The binder, a 93-residue minibinder, covered a surface made mostly of β-strands and their connecting loops on a bacterial pyridoxamine 5'-phosphate oxidase family protein. All structures and binding effects described here were computed, and none was measured in a laboratory.

Target sequence: MTLKEYFTTTEGTAVLSTADREGNVNSAIYARPHVMDDGRLAFLMRERLSYANISSNPRAAYLFKENGPGYQGKRLILNKVDESDDQELVESLRRTSHGSKKGDDITRVVYFQVTKELPLVGSGE

Starting binder: GGKSKLEVSVDADKDDDGNLEVNVSVKRTSSDDDDDDSEEEAYYMMAAVQFAMLKSLFKNGGDPSNEKDKEELAKSIRDDALESLESVLKKLQ

This is the structural model for those sequences.
Amino acid sequence: MTLKEYFTTTEGTAVLSTADREGNVNSAIYARPHVMDDGRLAFLMRERLSYANISSNPRAAYLFKENGPGYQGKRLILNKVDESDDQELVESLRRTSHGSKKGDDITRVVYFQVTKELPLVGSGE
Amino acid sequence: GGKSKLEVSVDADKDDDGNLEVNVSVKRTSSDDDDDDSEEEAYYMMAAVQFAMLKSLFKNGGDPSNEKDKEELAKSIRDDALESLESVLKKLQ
């Protein structure tokens, strides 16, 4: 099963982790990525600490736990490679269409290359 | 190294669509120079935090409905993350 098929058909809970250049970690719940035809992952990211971190340190770790019993899922090691602030693109990727936005935070599409794919539990270390 | 300290901050809230937003920040304070291996340590710290978040979400059902429940979730994540992080960093030393 490709990552595109996997994230299209599998629901779960996920955490994206980032760090600054000093190794300070930030982790947050993120929705499933959109898998692009070229294999890159696209995330919708607001102007928060995770976004600030990847601007100086492009490495990220994504942990996805499938709904249901047990610890089924994936861990992905990511590297930021591009971004876009095209709001039409952002809205086309948004899975919920409620556009109630407060404050000055801008949502961007951030693209990551998958550098490693690991099972949620087991060897990967 | 005995002066290295961890500060864990957790914020749990819901967005306008009712989706849970949880943010965990870990700051590490050292009395000396940063270690060149800090990237590897950050990776282990990321894993520890990620699993602590999942554990708390499963335990609490993953759907805090009010400010008190959100505060309980945040506290649970912070406590679990600190315990896991301290254990991981101890083993790396």
């Amino acid at each position: 099963m490709t990552l595109k098929e996997y994230f299209t058909t599998t629901e779960g809970t996920a955490v994206l982790s980032t760090a600054d250049r000093e190794g300070n970690v930030n982790s947050a719940i993120y929705a499933r990525p959109h898998v692009m035809d070229d294999g890159r992952l696209a995330f919708l990211m607001r102007e928060r600490l995770s976004y600030a971190n990847i601007s100086s340190n492009p490495r990220a770790a994504y942990l996805f736990k499938e709904n249901g019993p047990g610890y089924q899922g994936k861990r992905l090691i990511l590297n930021k490679v591009d971004e876009s602030d095209d709001q039409e693109l952002v809205e086309s990727l948004r899975r919920t269409s409620h556009g109630s936005k407060k404050g000055d935070d801008i949502t961007r599409v951030v693209y990551f290359q998958v550098t490693k794919e690991l099972p949620l539990v087991g060897s990967g270390e | 190294g005995g002066k290295s300290k961890l500060e864990v901050s957790v914020d749990a809230d819901k967005d306008d669509d009712g989706n849970l937003e949880v943010n965990v920040s870990v700051k590490r304070t050292s009395s000396d120079d940063d270690d060149d291996d800090s990237e590897e340590e950050a990776y282990y710290m990321m894993a520890a935090v990620q699993f602590a978040m999942l554990k708390s979400l499963f335990k609490n059902g993953g759907d805090p409905s009010n400010e008190k429940d959100k505060e309980e979730l945040a506290k649970s994540i912070r406590d679990d993350a600190l315990e896991s992080l301290e254990s991981v960093l101890k083993k790396l030393q």

The binder's second strand paired with the target's backbone at Val25, Ser27 and Ile29, while its first helix lay across target Val15, Ser17, Leu63 and Lys65. Each mutant was built from, and compared with, the best design so far, called the reference. Replacements always refer to the binder.

## Mutant 1: D16R, Y43L, V49N

Binder Asp16 grazed target Ser100, Lys101 and Lys102, Tyr43 rested on target Ile77, and Val49 brushed target Ser27. The mutant showed greatly reduced predicted binding and was dropped. No reliable complex emerged. Arginine beside lysines, a smaller side chain at 43 or a polar one at 49 could each have contributed.

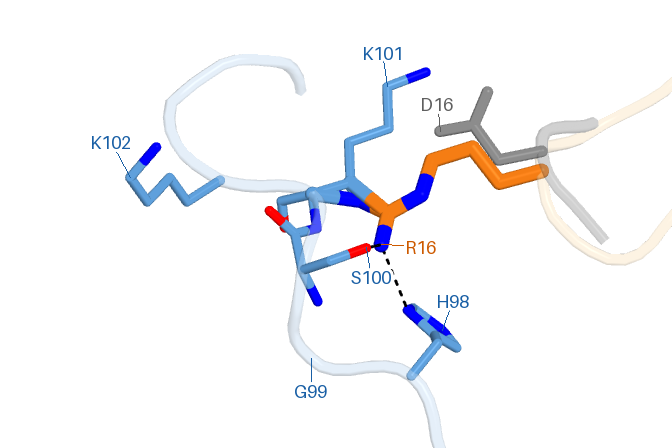
D16R near target His98 to Lys102, with the old side chain gray, the new one orange and target residues blue. Dashes in these pictures mark polar contacts in a single prediction; only those that persist from model to model count as bonds in the text.

## Mutant 2: A42L, L57F

Binder Ala42 lightly touched target Ala19, Gly23 and Val25, as Leu57 did target Thr13 and Ile29. With both replacements, binding was expected to be far poorer, and the reference stayed. The binder could not be placed with confidence. Both side chains grew, so at least one site may have lacked room.

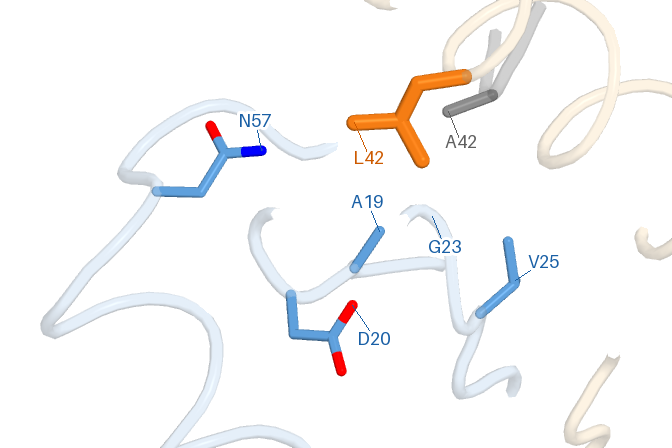
A42L with target Ala19, Asp20, Gly23, Val25 and Asn57.

## Mutant 3: E39S

Binder Glu39 formed a salt bridge with target Arg59. The computed verdict on E39S was neutral, and it was not adopted. Serine made no lasting target contact, suggesting that the bridge had contributed little, as is common for ion pairs exposed to water.

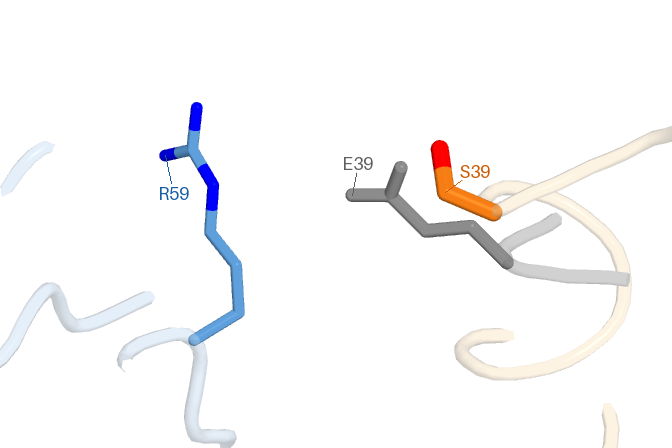
E39S with target Arg59.

## Mutant 4: L54Q, L57W

Binder Leu54 lay against target Leu63 and Lys65, while Leu57 skimmed target Thr13 and Ile29. Swapping in this pair left a much weaker predicted binder, which was discarded. No dependable binding mode was found. Glutamine may have spoiled a nonpolar contact, or tryptophan may have been too bulky.

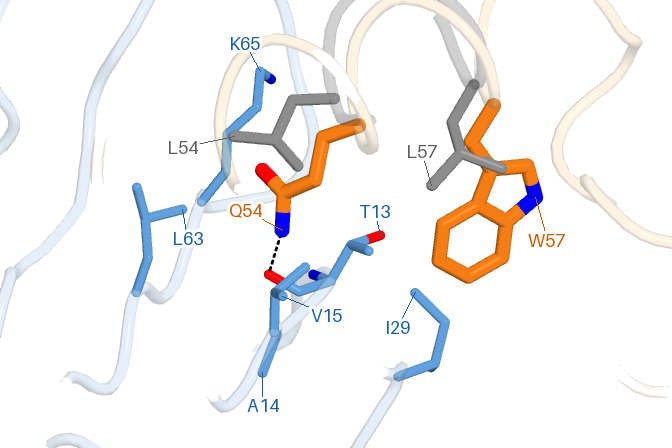
L54Q and L57W with target Thr13, Ala14, Val15, Ile29, Leu63 and Lys65.

## Mutant 5: S38V

Binder Ser38, in the helix, only grazed target Arg21. The S38V mutant showed improved predicted binding and became the reference. Valine settled against target Glu22, and binder Phe58 traded target Tyr71 for Thr13. Valine's methyl groups probably covered the carbon portion of the glutamate better than serine could.

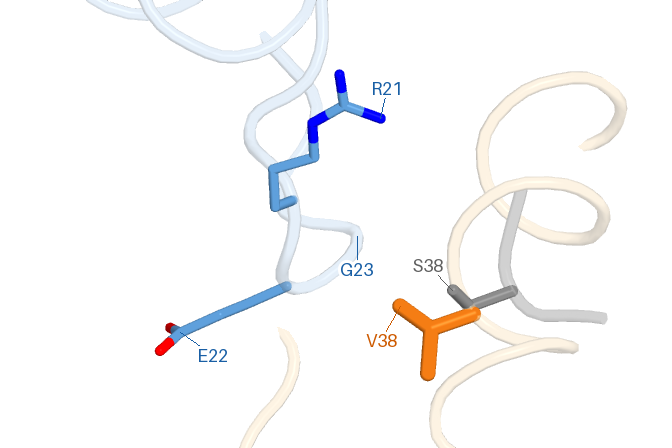
S38V with target Arg21, Glu22 and Gly23.

## Mutant 6: E21D, R28E, E39M

Binder Glu21 brushed target Arg46, Arg28 made a backbone hydrogen bond to target Asn24, and Glu39 now paired with target Arg21. With these replacements, modelled binding was far poorer, so none was kept. Asp21 formed a salt bridge with target Arg48, Glu28 kept the backbone bond, and Met39 only skimmed the loop around target Arg21. Binder Leu57 and Phe58 lost target Ile29 and Thr13, respectively. The new ion pair evidently did not compensate, but no single cause could be identified.

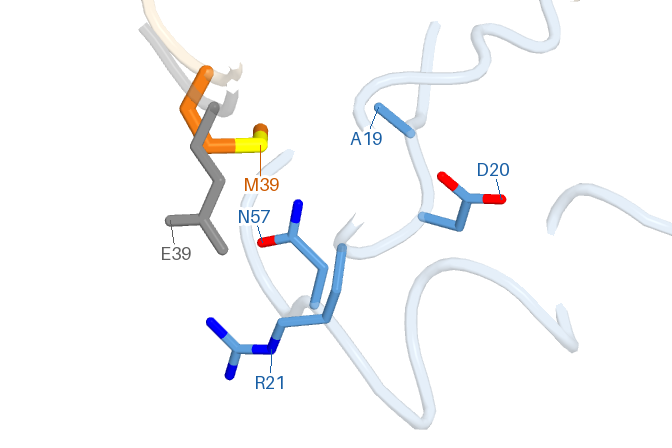
E39M with target Ala19, Asp20, Arg21 and Asn57.

## Mutant 7: S25N, E39L

Binder Ser25 hydrogen-bonded to target Asn26, and Glu39 had its salt bridge to target Arg21. The predicted verdict was favorable, and this mutant became the reference. Asn25 kept the hydrogen bond and reached target Leu49, while Leu39 lay against target Arg21. Binder Tyr43 moved from target Ile77 to Arg59. Arginine's carbon stem can suit a nonpolar partner, though the gain could have come from either replacement.

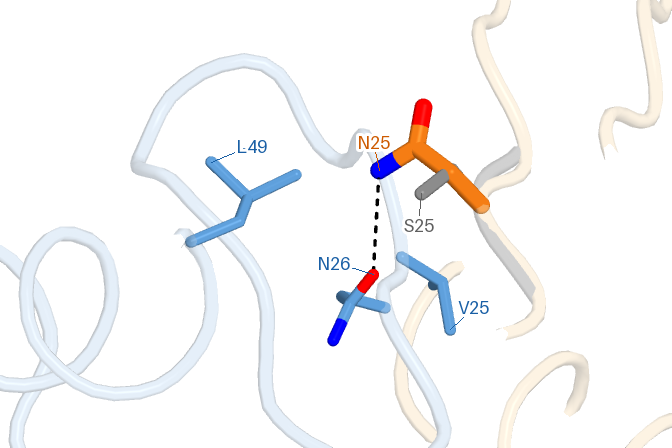
S25N with target Val25, Asn26 and Leu49.

## Mutant 8: V26L, L54F

Binder Val26 paired its backbone with target Val25, and Leu54 contacted target Leu63 and Lys65. Swapping in both gave a much weaker binder by prediction, and the reference held. Leu26 added side-chain contact with target Val25, and Phe54 spread onto target Thr13, Ala14 and Val15. However, binder Val22 lost its backbone bond to target Ile29, so the added bulk may have pried the paired strands apart.

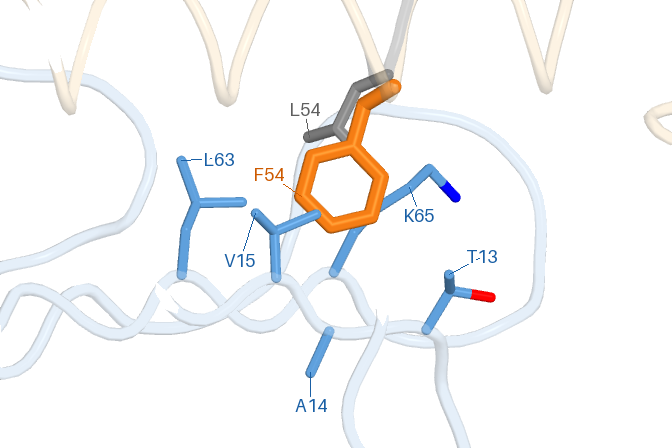
L54F with target Thr13, Ala14, Val15, Leu63 and Lys65.

## Mutant 9: R28H

Binder Arg28 was hydrogen-bonded through its backbone to target Asn24. The R28H mutant showed essentially unchanged predicted binding and was set aside. Histidine kept the same bond, which presumably did not depend on the side chain.

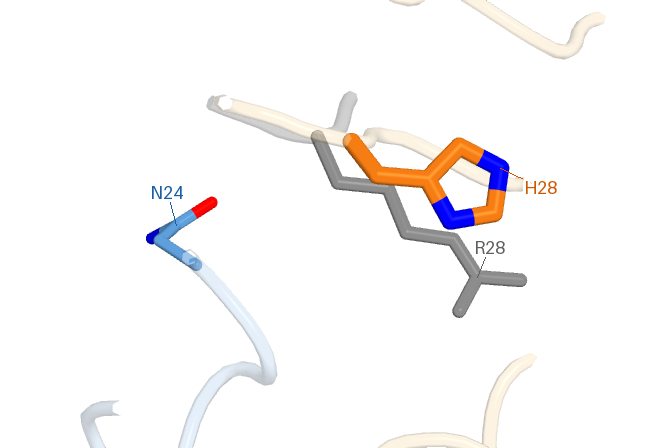
R28H with target Asn24.

## Mutant 10: L20Y

Binder Leu20 nestled against target Ile29. With L20Y, binding was computed to be far poorer, and leucine was retained. Tyrosine made only glancing contact with target Ile29, which binder Met53 now reached. A flat, rigid ring probably fitted this branched side chain less well than leucine had.

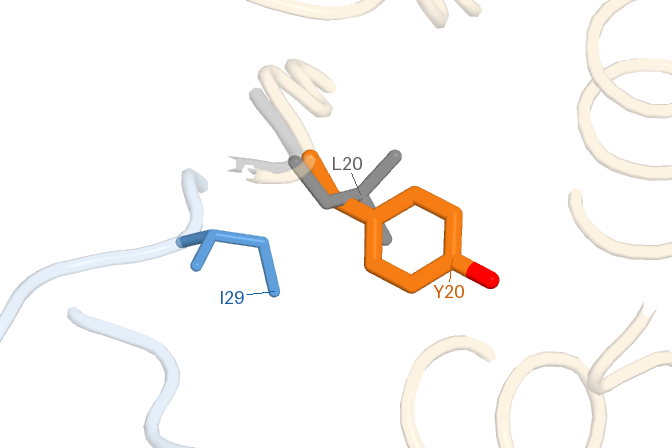
L20Y with target Ile29.

## Mutant 11: V22E, M53V

Binder Val22 met target Ile29 through both backbone and side chain, and Met53 covered target Val15, Ser27 and Ala28. The modelled verdict was strongly unfavorable, and the pair was rejected. The complex had no trustworthy arrangement. A charge beside target Ile29 and a shorter reach from position 53 were both plausible causes.

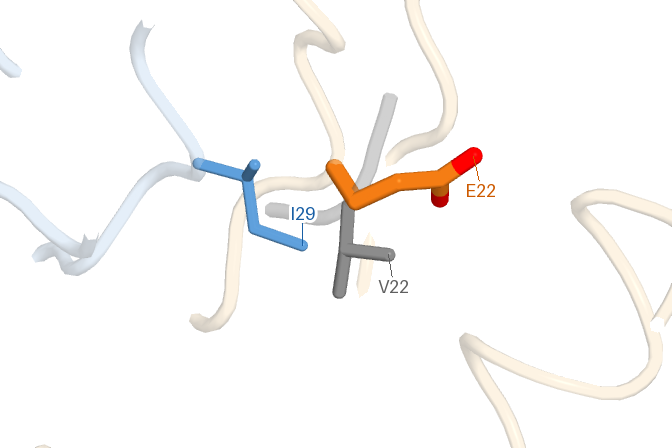
V22E with target Ile29.

## Mutant 12: N23E, R28H, D35E

Binder Asn23 hydrogen-bonded to target Asn26, Arg28 had its backbone bond to target Asn24, and Asp35 had no persistent target contact. Swapping in all three produced a stronger predicted binder, the new reference. Glu23 kept the hydrogen bond and also lay along target Asn26 and Ala28, His28 kept the backbone bond, and Glu35 formed a salt bridge with target Arg21. Since R28H alone had been neutral, the longer reach of one or both glutamates was the likelier explanation.

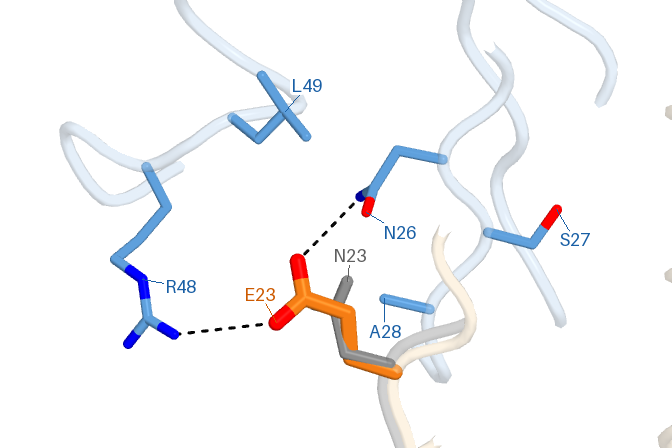
N23E with target Asn26, Ser27, Ala28, Arg48 and Leu49.

## Mutant 13: L54I

Binder Leu54 still sat against target Leu63 and Lys65. The L54I mutant showed reduced predicted binding and was not kept. Isoleucine touched only target Leu63, and the binder shifted. Its Asn25 and His28 gained contacts, but its Leu20, Tyr43 and Met45 lost target Ile29, Arg59 and Val25, respectively. Isoleucine branches nearer the backbone than leucine, which may have unsettled how the helix sat.

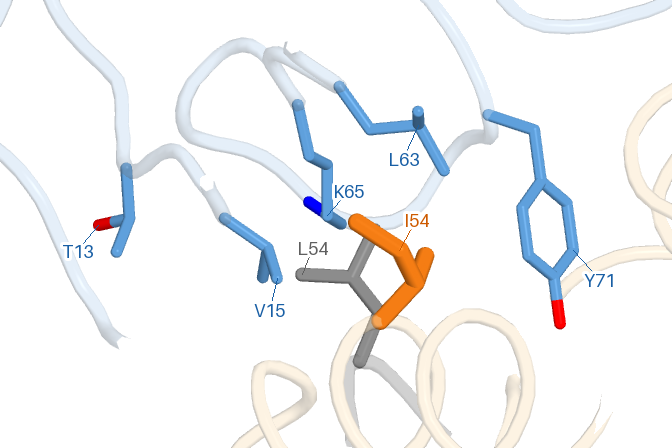
L54I with target Thr13, Val15, Leu63, Lys65 and Tyr71.

## Mutant 14: D32K, A47L

Neither binder Asp32 nor Ala47 touched the target consistently. With both replaced, binding was expected to be comparable, and the reference stood. Lys32 stayed clear of the target, while Leu47 brushed target Ala61 and Ile77. Binder Val26, Tyr43 and Gln50 gained contacts, but binder Phe51 lost target Leu120 and binder Met53 lost target Ala28. These changes may have cancelled out.

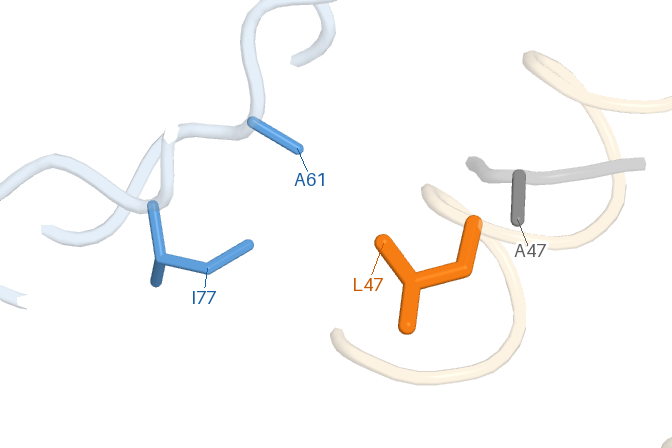
A47L with target Ala61 and Ile77.

## Mutant 15: V38D, A47L, L54I

Binder Val38 leaned on target Glu22, Ala47 had no regular partner, and Leu54 met target Leu63 and Lys65. The computed verdict was unfavorable, so nothing was carried forward. Asp38 remained against target Glu22, Leu47 reached target Arg75, and Ile54 kept leucine's partners. Repulsion between the acids was possible, but L54I alone had already lowered predicted binding and might have sufficed.

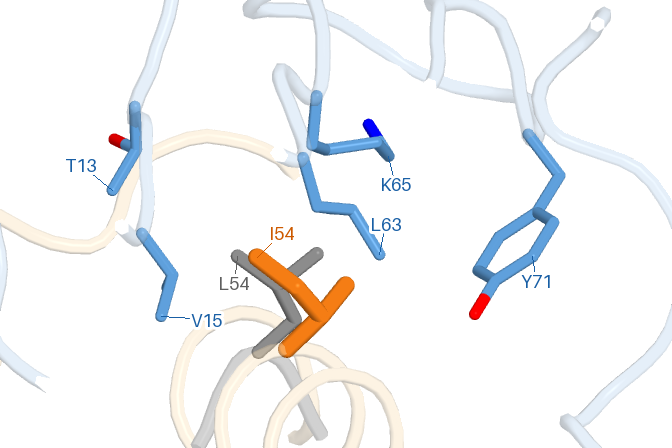
L54I with target Thr13, Val15, Leu63, Lys65 and Tyr71.

## Mutant 16: E23L, Y43W, M53I

Binder Glu23 engaged target Asn26 and Ala28, Tyr43 rested on target Arg59, and Met53 spanned target Val15, Ser27 and Ala28. Swapping in this set left a far weaker modelled binder, which was dropped. Trp43 extended onto target Ala60, Ala61 and Ile77, but Leu23 lost the hydrogen bond to target Asn26, and Ile53 retained only target Val15. The losses along the target's paired strand probably outweighed tryptophan's broader contact.

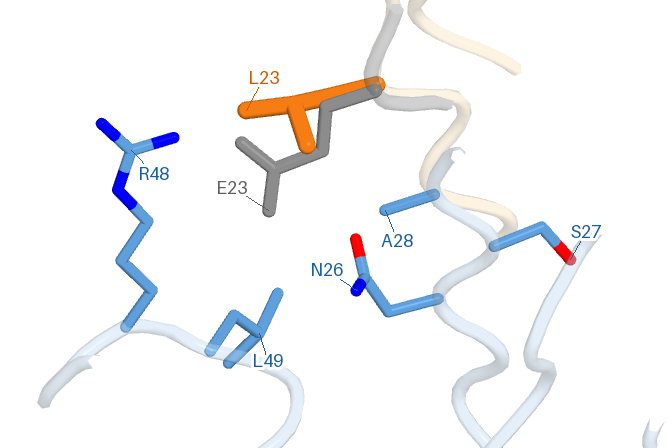
E23L with target Asn26, Ser27, Ala28, Arg48 and Leu49.

## Mutant 17: D17Y, M53N

Binder Asp17 hydrogen-bonded to target Ser97 and His98, and Met53 covered target Val15, Ser27 and Ala28. The mutant showed sharply reduced predicted binding and was rejected. Tyr17 touched the same residues without hydrogen bonds. Asn53 bonded to target Ser27 and kept Val15 but lost Ala28. Nearby, binder Gln50 lost its bond to the target Val15 backbone, and binder Phe51 left target Leu63 and Leu120. A short polar side chain may have disturbed this cluster, though D17Y could share the blame.

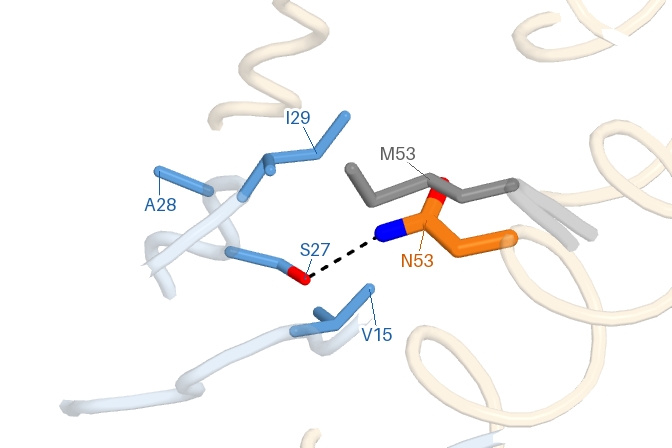
M53N with target Val15, Ser27, Ala28 and Ile29.

## Mutant 18: S31E

Binder Ser31, in a loop, made no sustained contact with the target. With S31E, predicted binding was comparable, and serine stayed. Glutamate found no partner either, probably because the position lay outside the interface.

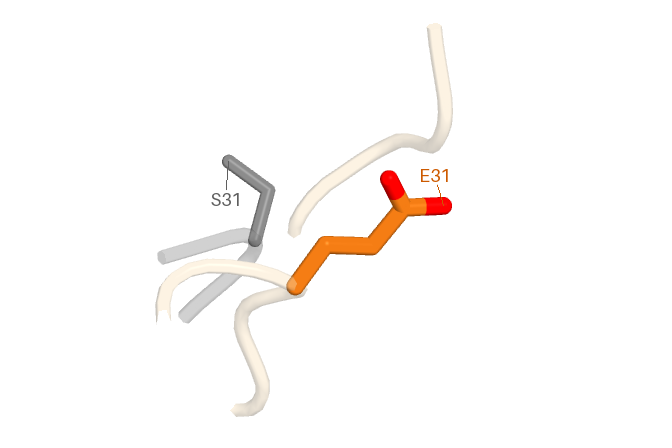
S31E, with no target residue close enough to be drawn.

## What the predictions favored

The best design was mutant 12, carrying N23E, S25N, R28H, D35E, S38V and E39L. Its interface was modelled with confidence, and its predicted binding was far better than that of the starting design.

Final binder: GGKSKLEVSVDADKDDDGNLEVEVNVKHTSSDDDEDDVLEEAYYMMAAVQFAMLKSLFKNGGDPSNEKDKEELAKSIRDDALESLESVLKKLQ

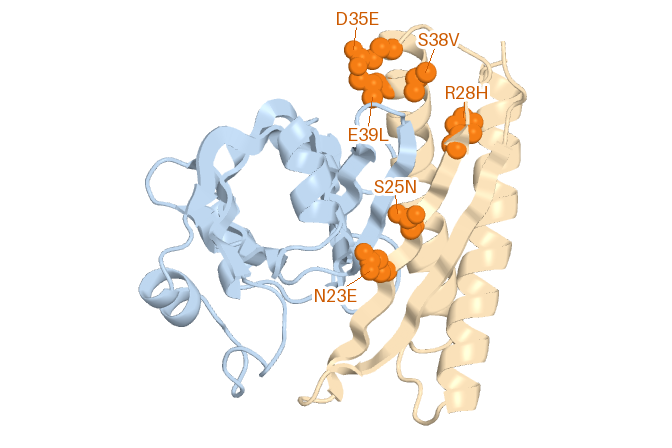
The whole final complex, with the target pale blue, the binder pale orange and side chains that differ from the start as orange spheres.

The predictions favored an intact strand pairing, with binder Val22, Val24 and Val26 bonded to the backbone of target Ile29, Ser27 and Val25. Aliphatic side chains at binder positions 20 and 22 suited target Ile29, while polar ones at 23 and 25 served target Asn26. Binder Asp17 supplied hydrogen bonds to target Ser97 and His98.

On the helix, they favored long, flexible Met53 over target Val15, Ser27 and Ala28, and leucine at 54 against target Leu63 and Lys65. Binder Met46, Gln50 and Phe51 filled out this region but were never varied. The gains came around the core, including at the target's Arg21 and Glu22 loop, which accepted nonpolar Val38 and Leu39 alongside acidic Glu35.

The clearest replacements to avoid were L20Y and L54I, each of which lowered predicted binding alone. Replacing Met53 or putting an aromatic ring at 57 also accompanied large predicted losses, though only in combination with other changes. Overall, the models favored preserving the fit of the strand and helix over adding contacts with bulkier side chains.